Engineer: The target is the gamma subunit of mitochondrial ATP synthase from Arabidopsis thaliana. Its site combines a strand with neighbouring helices and loops.

The target sequence is: ISTQVVRNRMKSVKNIQKITKAMKMVAASKLRAVQGRAENSRGLWQPFTALLGDNPSIDVKKSVVVTLSSDKGLCGGINSTVVKVSRALYKLNAGPEKEVQFVIVGEKAKAIMFRDSKNDIVLSVTELNKNPLNYAQVSVLADDILKNVEFDALRIVYNKFHSVVAFLPTVSTVLSPEIIEKESEIGGKLGELDSYEIEGGETKGEILQNLAEFQFSCVMFNAVLENACSEMGARMSAMDSSSRNAGEMLDRLTLTYNRTRQASITTELIEIISGASALEAAK

The starting nanobody is: EVQLVESGGGVVQPGRSLRLSCAASGFTFSDYAMHWVRQAPGKGLEWIGNIYYSGSTFYNPSLKSLVTISRDDSTNTLYLQMNSLRAEDTAIYYCARLPKYYSWSGRLYMDVWGKGTLVTVSS

Analyst: Every structure and outcome here is computed, with no laboratory measurement. Numbering is sequential along each chain, without an antibody scheme. Initially, the binder's CDR3 pairs backbones with target S124 and T126, while CDR2 rests against target K147, N148 and E150.

Engineer: What about Y to Q at position 52 and Y to S at 53 in CDR2, with Y to L at 101, S to Y at 103 and S to R at 105 in CDR3?

Analyst: This variant ranks about level with the start, which remains the working design. Both serine hydrogen bonds to target E127 disappear, but the binder shifts and gains bonds to target K147 and N148, perhaps compensating.

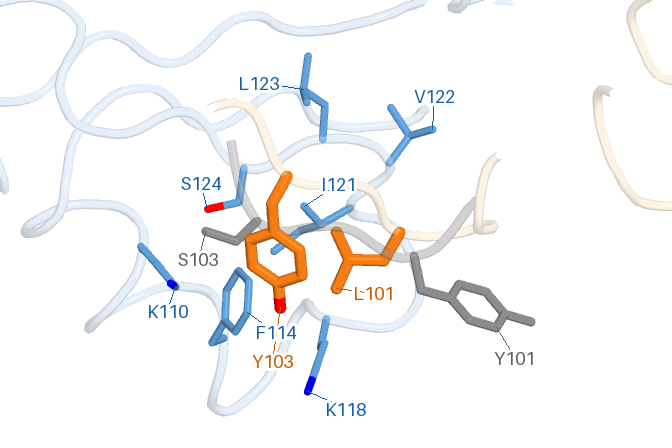
Y to L at 101 and S to Y at 103 near target F114 and S124, overlaid on the new pose, with old side chains gray, new ones orange and target residues blue. These views use one predicted model apiece and draw its polar contacts as dashes; the description keeps to bonds found in a majority of the models.

Engineer: And Y to W at position 52, Y to I at 53, Y to L at 102 and S to N at 103?

Analyst: That ranks far worse and is dropped. The binder cannot be placed reliably. Removing the hydroxyl through which binder Y102 can bond target D144 may matter, but no mutation is isolated.

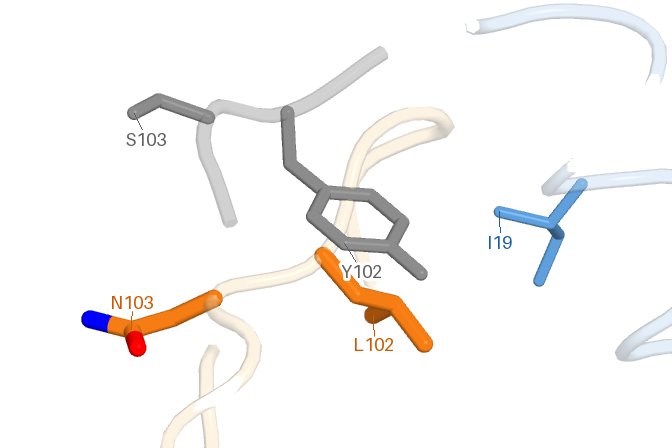
Y to L at 102 and S to N at 103, overlaid on the new pose, with target I19.

Engineer: Suppose CDR1 takes A to S at position 33, and CDR3 takes L to F at 98, Y to S at 109, M to F at 110 and V to Y at 112?

Analyst: The set is predicted to improve binding and becomes the working design. Two previously unengaged positions join the interface: S33 hydrogen-bonds to the target's N148 backbone, and F98 lays its ring against target L123, D144 and N148. Binder H35, W47 and N50 also engage target K147 or N148, while binder Y53 leaves N148. The other three mutations make no lasting contact, though they could shape the loop.

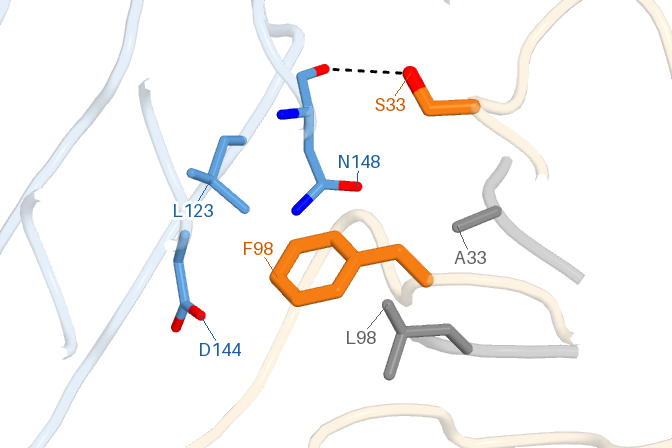
L to F at 98 and A to S at 33, with target L123, D144 and N148.

Engineer: How about S to T at position 33, Y to H at 53 and, in CDR3, L to E at 108?

Analyst: It scores about the same and is not kept. Threonine retains a hydroxyl and the bond to target N148. Histidine loses tyrosine's bond to target Q101, and position 108 stays off the interface.

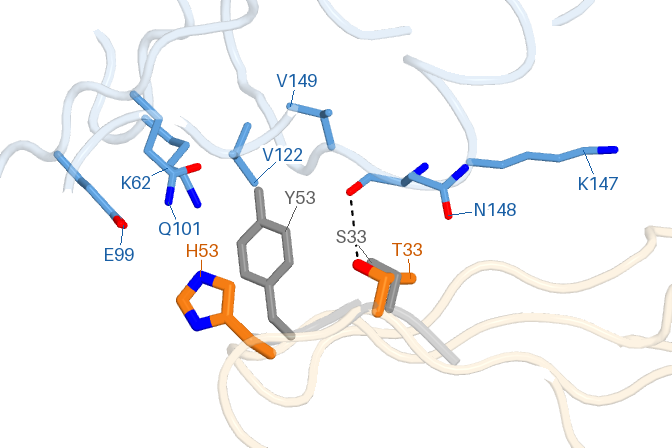
Y to H at 53 and S to T at 33, with target Q101 and N148.

Engineer: Within CDR3, P to H at position 99 and S to E at 105?

Analyst: This variant is far less likely to bind, by the model, and is discarded. Binder S105 hydrogen-bonds to target E127; glutamate puts a like charge there, although it gains a salt bridge to target K130. Repulsion is a plausible cause, as is losing proline's restraint on the loop.

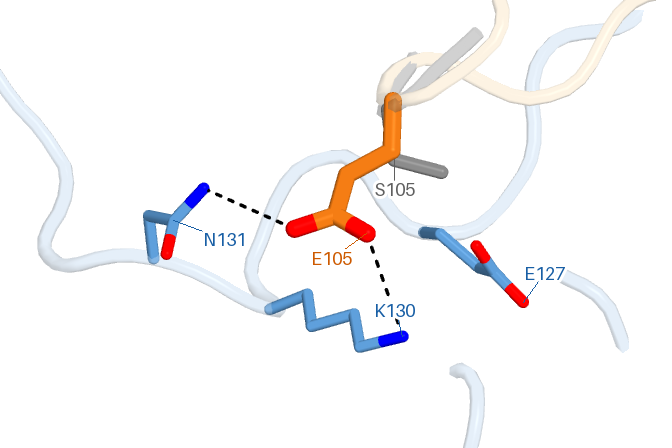
S to E at 105, with target E127, K130 and N131.

Engineer: What of S to R at position 56 in CDR2 and R to K at 97 in CDR3?

Analyst: The pair scores above the working design and replaces it. Serine's hydrogen bond to target E150 gives way to salt bridges with E150, D152 and E178. Long, positive arginine seems suited to this acidic patch, although the mutation at 97, outside the interface, may contribute.

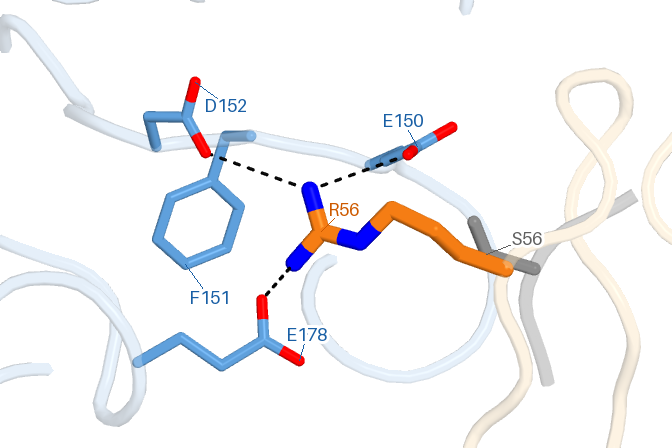
S to R at 56, with target E150, D152 and E178.

Engineer: Take S to Q at position 33 and H to D at 35 in CDR1, plus R to H at 56, F to Y at 98 and R to I at 107 in CDR3.

Analyst: These are predicted to impair binding greatly and are rejected. With no trustworthy placement, the new contacts are unknown. The replaced residues supply hydrogen bonds to target N148 and salt bridges to target D144 and the acidic patch, so several losses may combine.

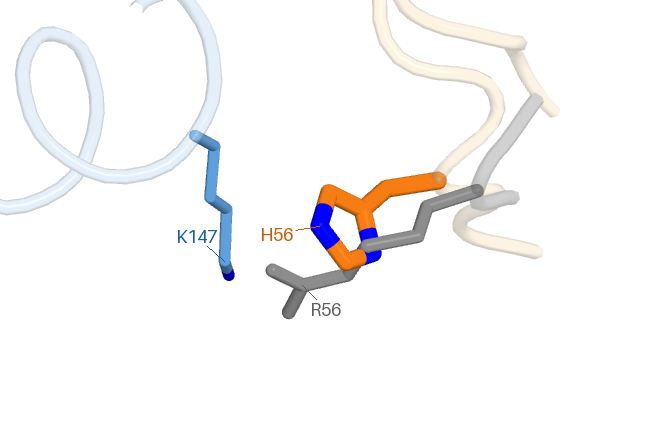
R to H at 56, overlaid on the new pose, with target K147.

Engineer: And H to T at position 35, Y to T at 53 and F to K at 98?

Analyst: It ranks worse, so the working design stands. Binder position 35 loses its bond to target N148, 53 its bonds to target E99 and Q101, and 98 its packing. Threonine may be too short at 35, and flexible lysine a poor substitute for a ring.

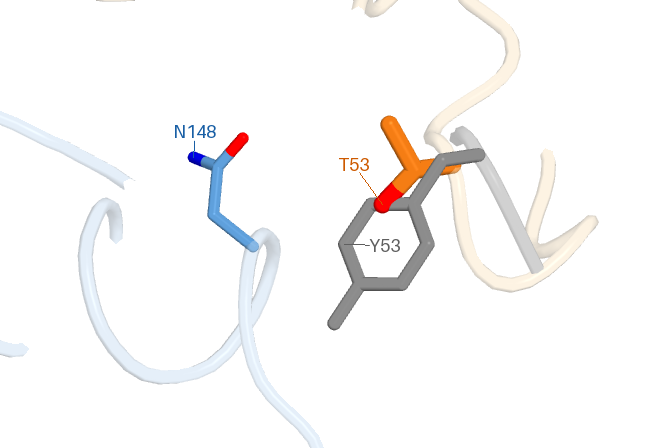
Y to T at 53, overlaid on the new pose, with target N148.

Engineer: What happens with S to T at position 33, Y to R at 53, R to S at 56, K to R at 97 and L to E at 108?

Analyst: It ranks slightly better and is carried forward. Binder T33 adds packing against target N148, and binder F58 regains target Q209. Yet binder R53 only grazes the target, and S56 trades the salt bridges for a hydrogen bond to target E150. Those bridges appear dispensable, and the contacts do not clearly explain the gain.

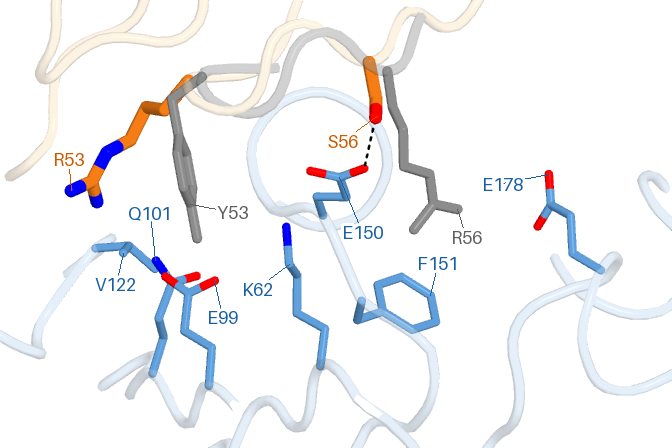
R to S at 56 and Y to R at 53, with target Q101, V122 and E150.

Engineer: Then T to I at position 33, R to H at 53 and S to T at 109?

Analyst: That scores below the working design and is set aside. Isoleucine still touches target N148 but lacks a hydroxyl to bond its backbone. This is the likeliest cause, since positions 53 and 109 have little or no contact to lose.

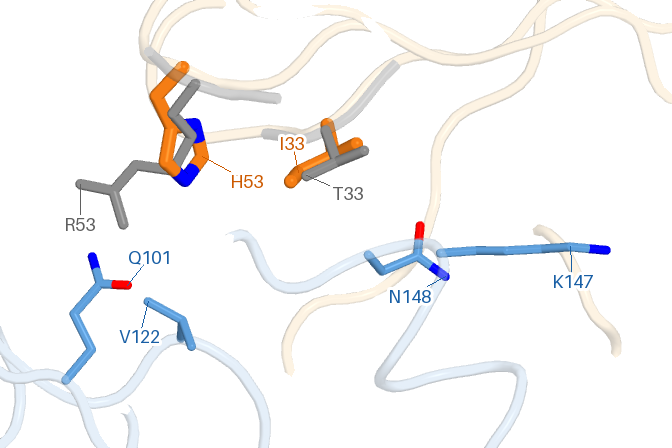
T to I at 33 and R to H at 53, with target Q101 and N148.

Engineer: How does R to Q at position 53 fare with S to T at 109?

Analyst: The ranking is essentially unchanged, and neither is kept. Glutamine gives up only glancing contact with target Q101 and V122. Tolerance of T109 here strengthens the suspicion about isoleucine at 33.

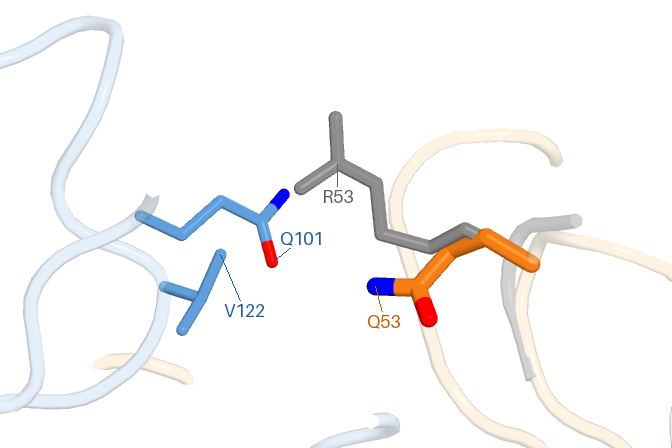
R to Q at 53, with target Q101 and V122.

Engineer: And R to H at position 53, K to R at 100 in CDR3 and S to T at 109?

Analyst: It scores about level and is not adopted. Binder R100 keeps the backbone pairing with target S124 and adds a bond to target I121's backbone without evident benefit. H53 and T109 are tolerated together, again implicating isoleucine in the earlier decline.

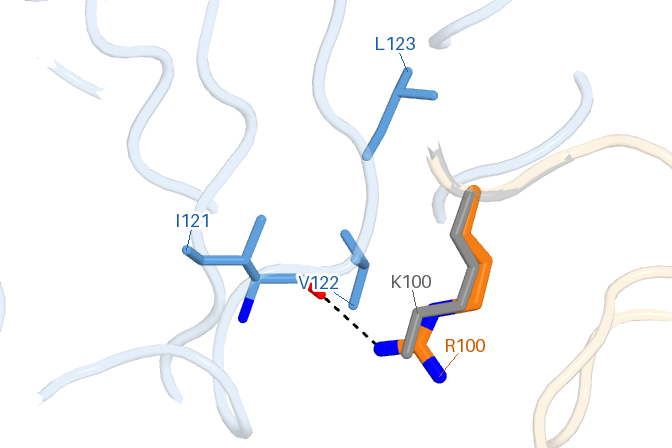
K to R at 100, with target I121, V122 and L123.

Engineer: Consider S to D at position 30 in CDR1, R to K at 53 and S to N at 109.

Analyst: By the model, it is about as likely to bind, so the working design stays. Lysine merely brushes target Q101, and positions 30 and 109 remain unengaged.

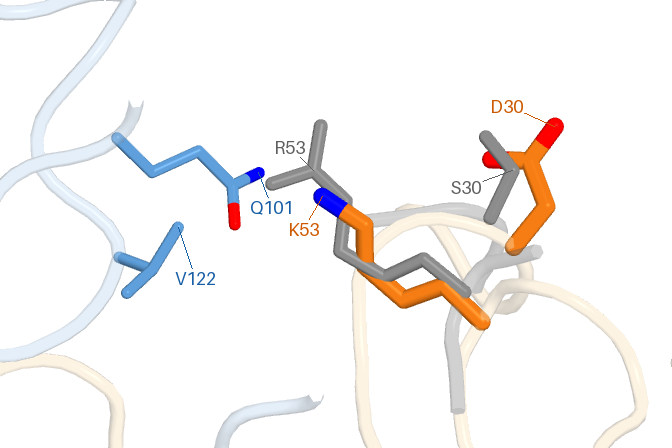
R to K at 53 and S to D at 30, with target Q101 and V122.

Engineer: And S to D at position 30 alone?

Analyst: It ranks about the same and is left out. Neither residue holds a target contact. Binder H35 and F58 lose some packing, at no apparent cost.

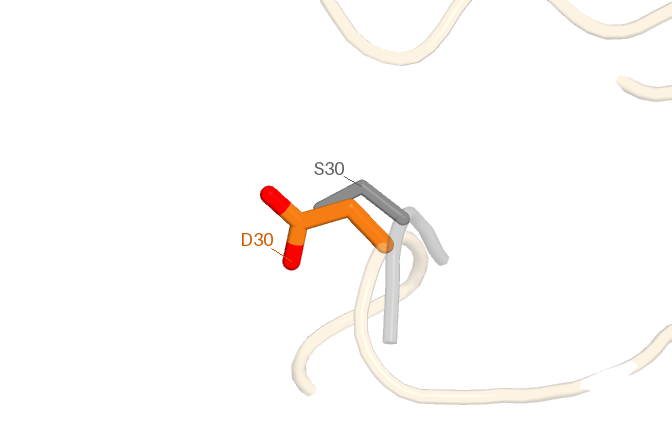
S to D at 30, with no target residue near enough to draw.

Engineer: Which design ranks best overall?

Analyst: The working design, which ranks far better than the start and differs from it by T33, R53, F98, E108, S109, F110 and Y112.

Its sequence is: EVQLVESGGGVVQPGRSLRLSCAASGFTFSDYTMHWVRQAPGKGLEWIGNIYRSGSTFYNPSLKSLVTISRDDSTNTLYLQMNSLRAEDTAIYYCARFPKYYSWSGRESFDYWGKGTLVTVSS

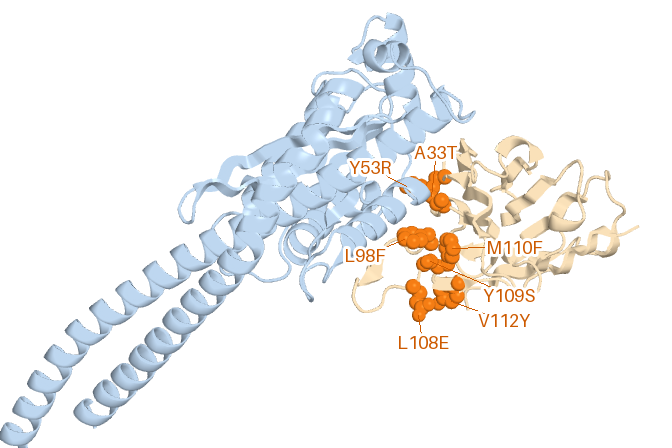
The final complex, with the target pale blue, the binder pale orange and side chains differing from the start as orange spheres.

Engineer: What does this target want from a binder?

Analyst: The predictions favor a CDR3 backbone paired with target S124 and T126, supported by aromatic side chains: F98 and Y102 near target L123, and W104, never varied, against target L128, V140 and L141. Binder R107 complements target D144, while serines at 103 and 105 bond target E127.

Around target K147 and N148, they favor a small hydroxyl residue at binder position 33 and histidine at 35, alongside W47, N50 and Y52. Serine or arginine at 56 suits target E150, and positions 30, 53 and 109 tolerate several residues.

They argue against isoleucine at 33, glutamate at 105, and replacing H35, F98, P99, Y102 or R107, though each warning comes from mutations made in combination.